# Editing a nanobody against a HicB family antitoxin

The target is a type II toxin-antitoxin system HicB family antitoxin from Chloroflexota.

Target sequence: MMNSAVALDEAVIPVTVDYLEQDRVYKVSCPMLPGCHAWGRTLDAAIQAMPDNVRAMIAARLANGSPVPTSLAHLRADTRLVIRVVPA

Starting nanobody, numbered sequentially: QVQLQESGGGLVQAGGSLRLSCAASGSTSRILAMGWYRQAPGKEREFVATITKPGNTFYADSVKGRFTISRDNAKNTVYLQMNSLKPEDTAVYYCAVIALSTSRSSGFQRYWGQGTQVTVSS

Predicted complex (target, then binder):
């Protein structure tokens, strides 16, 4: 019998999308974390890389004492990051 | 779960250079950032530099322009190139890895290397 798990928290991460014509890649960026980007030959590839990149940027900022937005400072390991594309 | 192997420490004259290496093995797929801290005698361990999995770098102000952190993604190895060394850089340097925690109640797990001595003589 499959147990119903406790509902996992979700965190919505807004991203903007640029297509870099010279390099022929998509670049997604998180406005909440300046410098946090992901690239991909397809938009889906760039979006799929963002959750790990967001966590890595938070980790680095915590390590060096840089500011982390309050909504992101307490993310748990099991919080699901949902990437939402927003207008630039 | 993450094992760290450091190398490259030693004795060097002021103005000299040294390159530290730290190879990570084990459960490396969860690694989010790799970096270096240092601890001089009688002082607290302090941040030196970190590099994230996608390549973002961060430095303490005291080392900017002199130290360069880099990584080899294929080898899960981080390097610290230390140039223009000063006696004040004398410390035990610790490799540190921050990984995604397997615990539901915390987001991150930090792993430390054993440390490698860097001594800068005048």

All structures and binding effects here were predicted by computation, and none was measured.

## Asn101, Asn103 and Asp108

The design with asparagines in place of Ser101 and Ser103 and aspartate in place of Phe108 was predicted to be far less able to bind. Both CDR3 serines had only grazed the target's Ala77, whereas Phe108 had packed against its helical Ile58, Ala59 and Leu62. No reliable pose emerged, but a charge probably suited that nonpolar patch poorly.

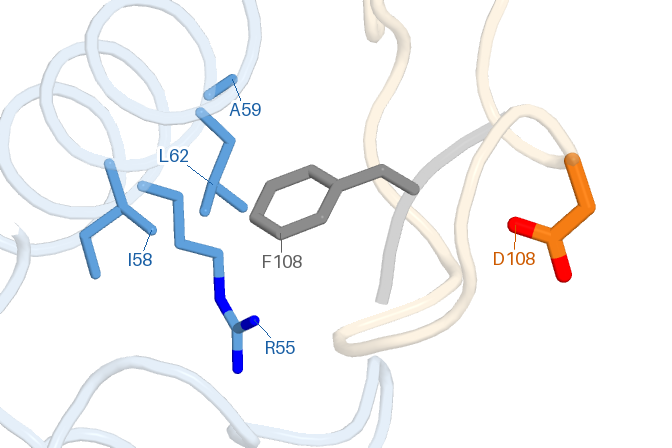
Aspartate in place of Phe108, overlaid on the earlier pose near Ile58, Ala59 and Leu62, with the old side chain gray, the new orange and target residues blue. In every panel, a dashed line is a polar contact in that particular model; the text goes by what most predictions agree on, which may be fewer bonds.

## Pro104 and Arg108

With proline in place of Arg104 and arginine in place of Phe108, the binder was expected to bind much worse. Arg104 had formed a backbone hydrogen bond with the target's Arg76 and a salt bridge with its Asp78. The new pose was uncertain, so the cost could have come from losing these, the Phe108 ring, or both.

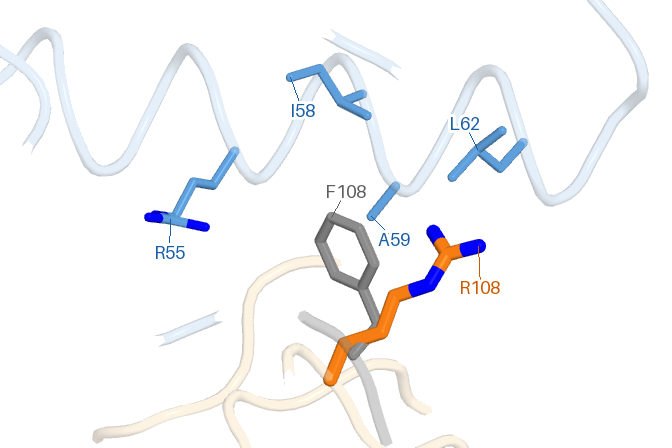
Arginine in place of Phe108, overlaid on the earlier pose near the target's Ile58, Ala59 and Leu62.

## Asn104 and Ile106

Introducing asparagine in place of Arg104 and isoleucine in place of Ser106 left predicted affinity about unchanged. Asn104 made no lasting contact, and Ile106 merely brushed the target's Leu75, where serine had shared a backbone hydrogen bond with its Ala77. The salt bridge and both hydrogen bonds therefore seemed dispensable.

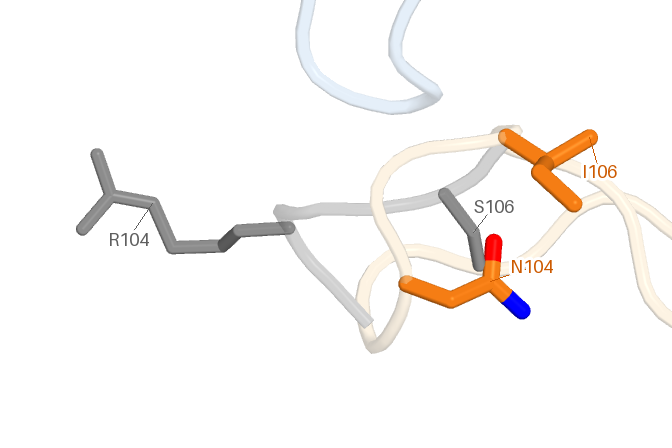
Asparagine in place of Arg104 and isoleucine in place of Ser106, with the old binder overlaid on the new pose and no target residue near enough to draw.

## Glu106 and Arg108

Glutamate in place of Ser106 with arginine in place of Phe108 was thought to leave the binder far less able to bind. The complex could not be modelled reliably. Since position 106 had tolerated an edit, suspicion fell on placing arginine against the target's hydrophobic Ile58 and Leu62.

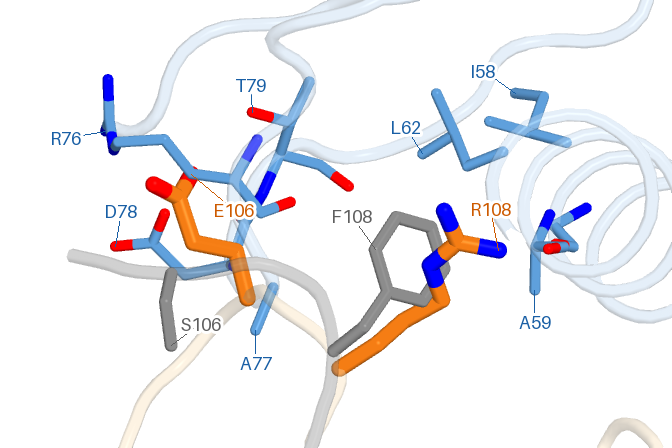
Glutamate in place of Ser106 and arginine in place of Phe108, overlaid on the earlier pose near the target's Ile58, Leu62 and Ala77.

## Gln32 and Thr98

Given glutamine in place of Leu32 and threonine in place of Ile98, the binder was predicted to bind worse. Leu32, in CDR1, had lain against the target's Arg55, Ala56 and Ala59, and Ile98, in CDR3, also met that Ala59. Alanine offers polar side chains no partner, a plausible explanation, though the new pose was unresolved.

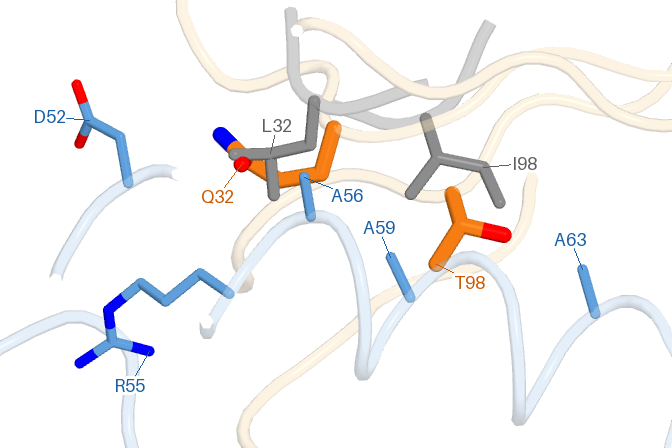
Glutamine in place of Leu32 and threonine in place of Ile98, near the target's Arg55, Ala56 and Ala59.

## Tyr58, Asn106 and Leu108

Introducing tyrosine in place of Phe58, asparagine in place of Ser106 and leucine in place of Phe108 decreased computed affinity. Phe58, in CDR2, had covered the target's Met57, Ala60 and Asn64. The added hydroxyl there, or the smaller side chain at 108, may have fitted poorly, but no dependable pose showed which mattered.

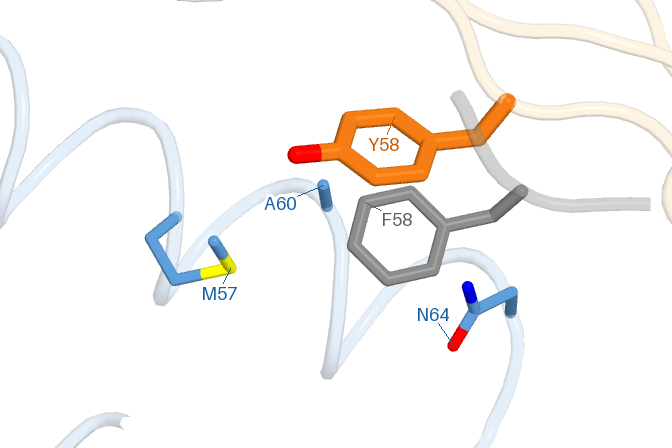
Tyrosine in place of Phe58, near the target's Met57, Ala60 and Asn64.

## Phe50 and Glu108

The design with phenylalanine in place of Thr50 and glutamate in place of Phe108 was predicted to be less able to bind. Thr50, in CDR2, had rested on the target's Ala60, where a ring might have been too bulky, and glutamate again brought charge to the nonpolar patch. The binder's placement remained uncertain.

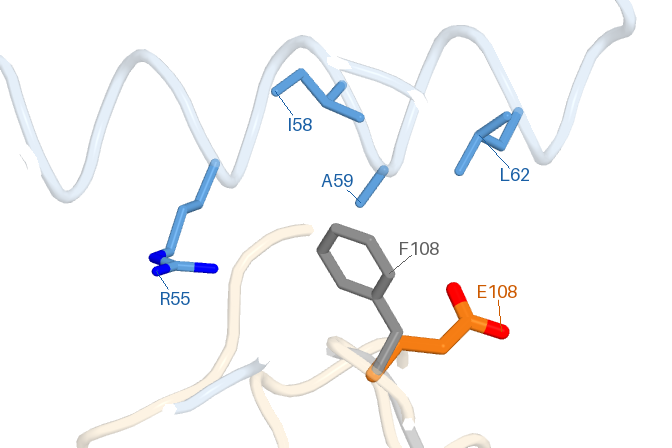
Glutamate in place of Phe108, overlaid on the earlier pose near the target's Ile58, Ala59 and Leu62.

## Val103, Phe106 and Asp107

With valine in place of Ser103, phenylalanine in place of Ser106 and aspartate in place of Gly107, much worse binding was expected. Gly107 had skimmed the target's loop from Leu75 to Ala77. Glycine permits close approach and unusual backbone angles, which aspartate may have prevented, although no trustworthy pose confirmed this.

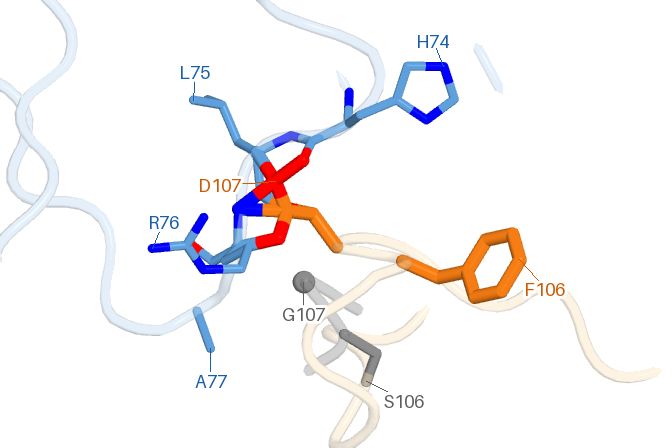
Phenylalanine in place of Ser106 and aspartate in place of Gly107, near target residues His74 to Ala77.

## Ile56, Arg103 and Tyr109

Introducing isoleucine in place of Asn56, arginine in place of Ser103 and tyrosine in place of Gln109 lowered predicted affinity. Asn56, in CDR2, had hydrogen-bonded to the backbone of the target's Gly35 and packed on its Met57, while the other two had made little or no contact. Without a clear pose, the cause stayed open.

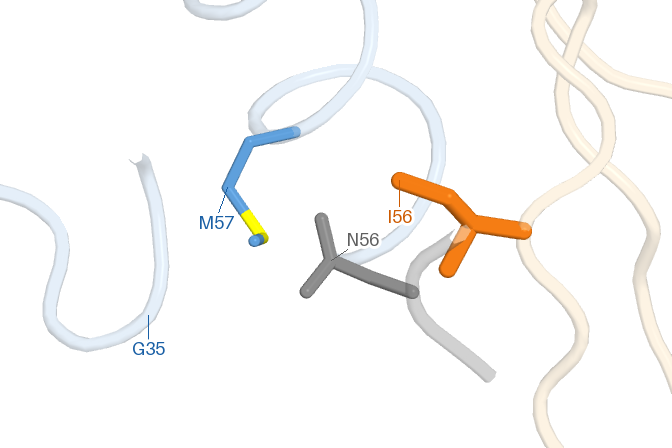
Isoleucine in place of Asn56, near the target's Gly35 and Met57.

## Asp32 and Tyr56

Aspartate in place of Leu32 with tyrosine in place of Asn56 was thought to leave the binder less able to bind. The pose was unreliable, but aspartate likely covered the target's Ala56 and Ala59 poorly, and tyrosine may have been too large beside its Gly35.

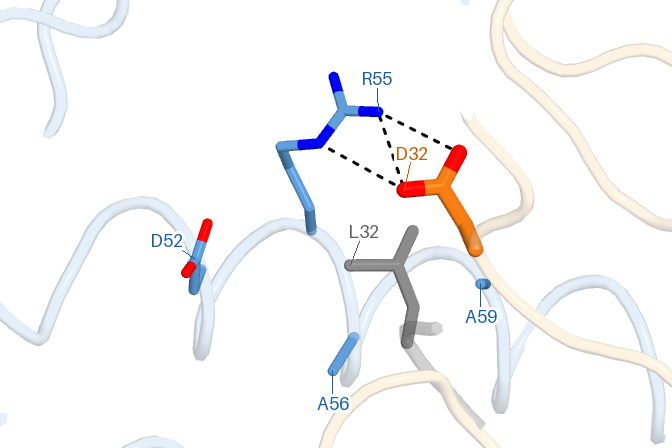
Aspartate in place of Leu32, near the target's Arg55, Ala56 and Ala59.

## Val32 and Lys100

Given valine in place of Leu32 and lysine in place of Leu100, the binder was predicted to bind far worse. Both leucines had leaned on the target's Arg55, and Leu100 also on its Ala77. No convincing pose was found; valine may have lacked reach, and lysine may have been repelled by that arginine.

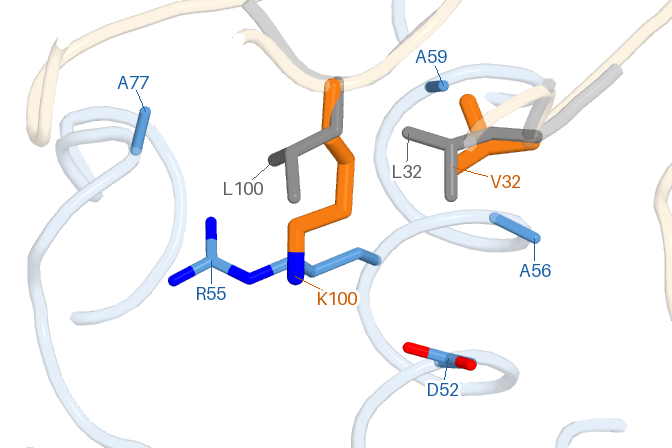
Valine in place of Leu32 and lysine in place of Leu100, overlaid on the earlier pose near the target's Arg55, Ala59 and Ala77.

## Val50 and Tyr102

Introducing valine in place of Thr50 and tyrosine in place of Thr102 greatly increased predicted affinity. Valine, shaped like threonine but nonpolar, kept the contact with the target's Ala60 and added its Ala63. Tyr102 packed against the target's Ala77 and Asp78, where threonine had made no stable contact.

The binder's Arg104 and Ser106 lost their hydrogen bonds and salt bridge, so added packing apparently outweighed them, though neither edit was tested alone. Both were carried forward in the new running best.

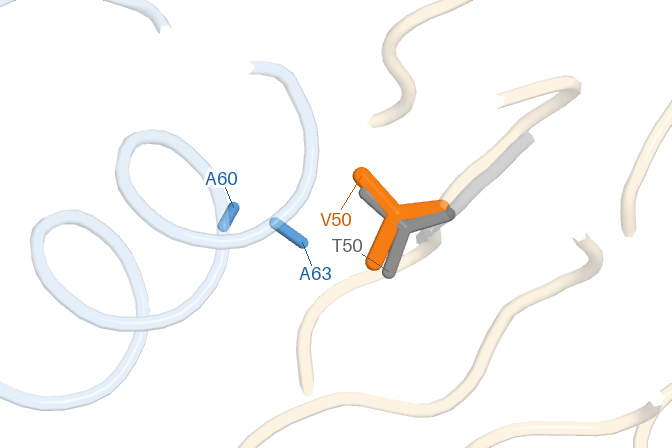
Valine in place of Thr50, near the target's Ala60 and Ala63.

## Thr32 and Trp102

The design with threonine in place of Leu32 and tryptophan in place of Tyr102 was predicted to be far less able to bind than the running best. Its pose was indeterminate. Threonine probably could not match leucine's coverage of the target helix, and tryptophan may have fitted awkwardly against the target's Ala77 and Asp78.

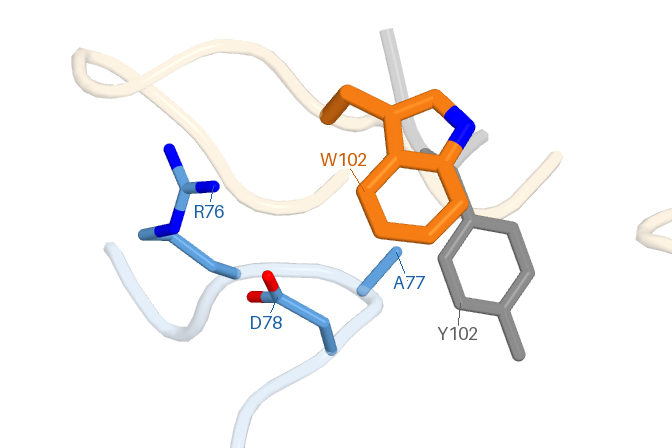
Tryptophan in place of Tyr102, near the target's Arg76, Ala77 and Asp78.

## Ile58, Met104 and Asn107

With isoleucine in place of Phe58, methionine in place of Arg104 and asparagine in place of Gly107, far worse binding was expected. Arg104 had by now only brushed the target's Arg76. Losing the ring over the target's Met57 and Ala60, or the glycine beside its loop, seemed likelier causes, though the pose was doubtful.

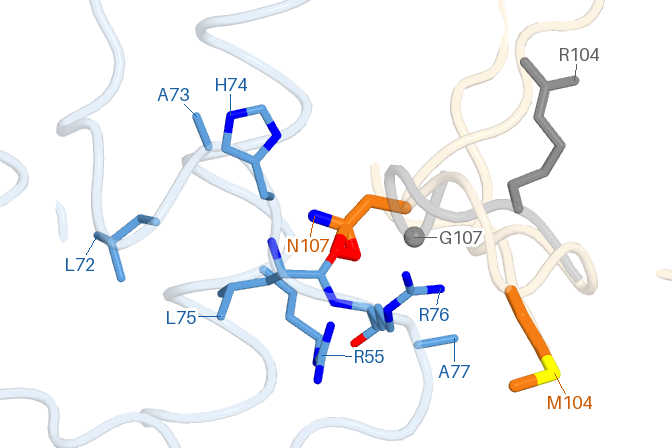
Methionine in place of Arg104 and asparagine in place of Gly107, near the target's Arg55 and Leu72 to Ala77.

## Asp56 and Asp106

Introducing aspartates in place of Asn56 and Ser106 increased computed affinity. Asp56 only grazed the target's Met57, on which asparagine had packed, and Asp106 lightly touched the target's His74 as well as the Leu75 that serine had brushed. These slight contacts did not explain the gain. Both edits joined the running best.

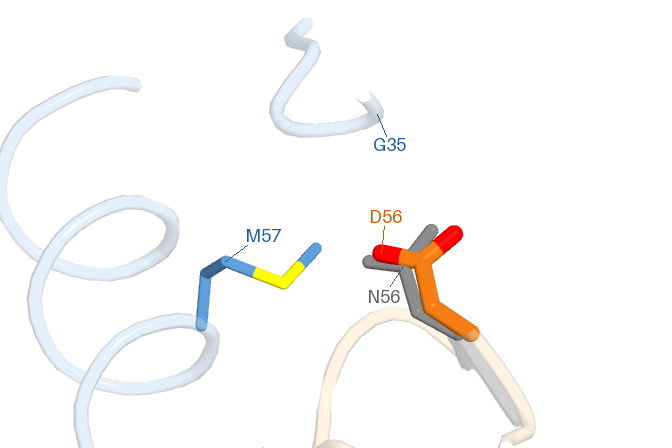
Aspartate in place of Asn56, near the target's Gly35 and Met57.

## Trp52 and Asp107

Tryptophan in place of Thr52 with aspartate in place of Gly107 was thought to leave the binder much less able to bind. Thr52, in CDR2, had sat against the target's Ala56, and Gly107 in the running best shared a backbone hydrogen bond with the target's Leu75. No firm pose emerged, but either larger side chain could have caused crowding.

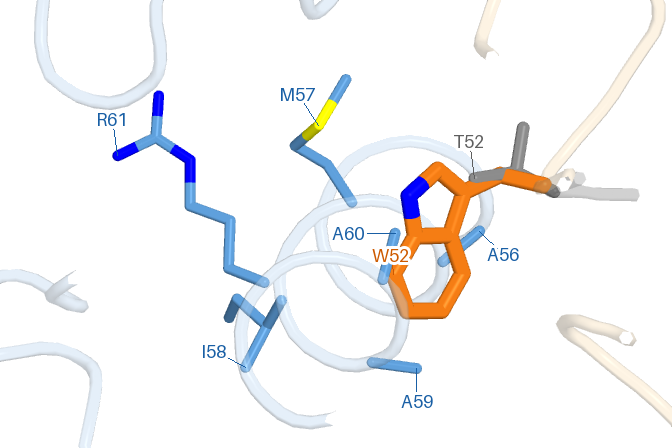
Tryptophan in place of Thr52, overlaid on the earlier pose near target residues Ala56 to Arg61.

## Leu30, Val33 and Lys109

Given leucine in place of Arg30, valine in place of Ala33 and lysine in place of Gln109, the binder was predicted to bind better. Positions 30 and 109 made no consistent contact before or after. Val33, in CDR1, packed on the target's Ala59 and Ala60, where alanine had scarcely reached Ala59, plausibly filling a gap.

The binder's Arg110 also gained a hydrogen bond to the backbone of the target's Leu62, while its Pro54 lost packing against the target's Ala56. All three edits were kept.

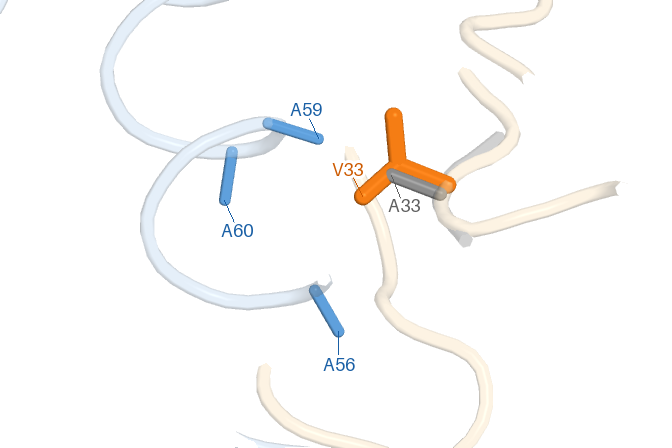
Valine in place of Ala33, near the target's Ala56, Ala59 and Ala60.

## What the target wants from a binder

The best design overall carried Leu30, Val33, Val50, Asp56, Tyr102, Asp106 and Lys109. It had a confidently modelled interface and was predicted to bind far better than the start.

Final nanobody: QVQLQESGGGLVQAGGSLRLSCAASGSTSLILVMGWYRQAPGKEREFVAVITKPGDTFYADSVKGRFTISRDNAKNTVYLQMNSLKPEDTAVYYCAVIALSYSRSDGFKRYWGQGTQVTVSS

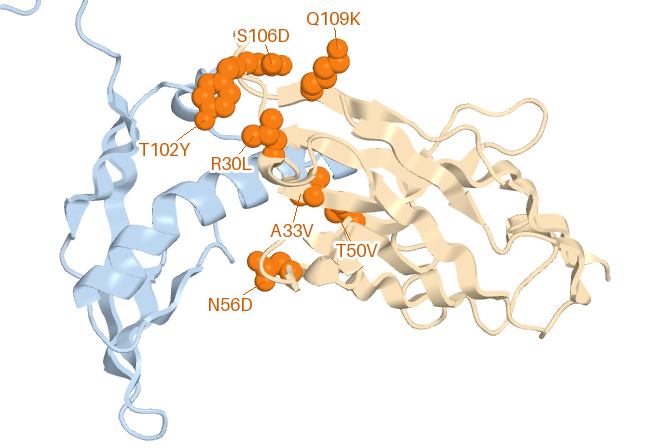
The final complex, with the target pale blue, the binder pale orange and side chains that differ from the start as orange spheres.

The predictions favored close nonpolar packing on the target's alanine-rich helix, from Arg55 to Asn64. Binder residues Leu32, Phe58, Ile98 and Phe108 provided it, with compact Val33, Val50 and Thr52 alongside and framework Phe47 at one end. Tyr37 and Arg110 added hydrogen bonds to the helix backbone.

Along the target's loop from Leu75 to Asp78, the models favored Leu100 and Tyr102 for packing and Gly107 for a backbone hydrogen bond. Binder positions 56 and 106 accepted aspartate, and the Arg104 salt bridge appeared unnecessary.

Every design replacing Leu32, Phe58, Gly107 or Phe108 was predicted to bind worse, although always alongside other edits. The predictions favored keeping those residues and avoiding charge at 108, lysine at 100 and large rings at 50, 52 and 56.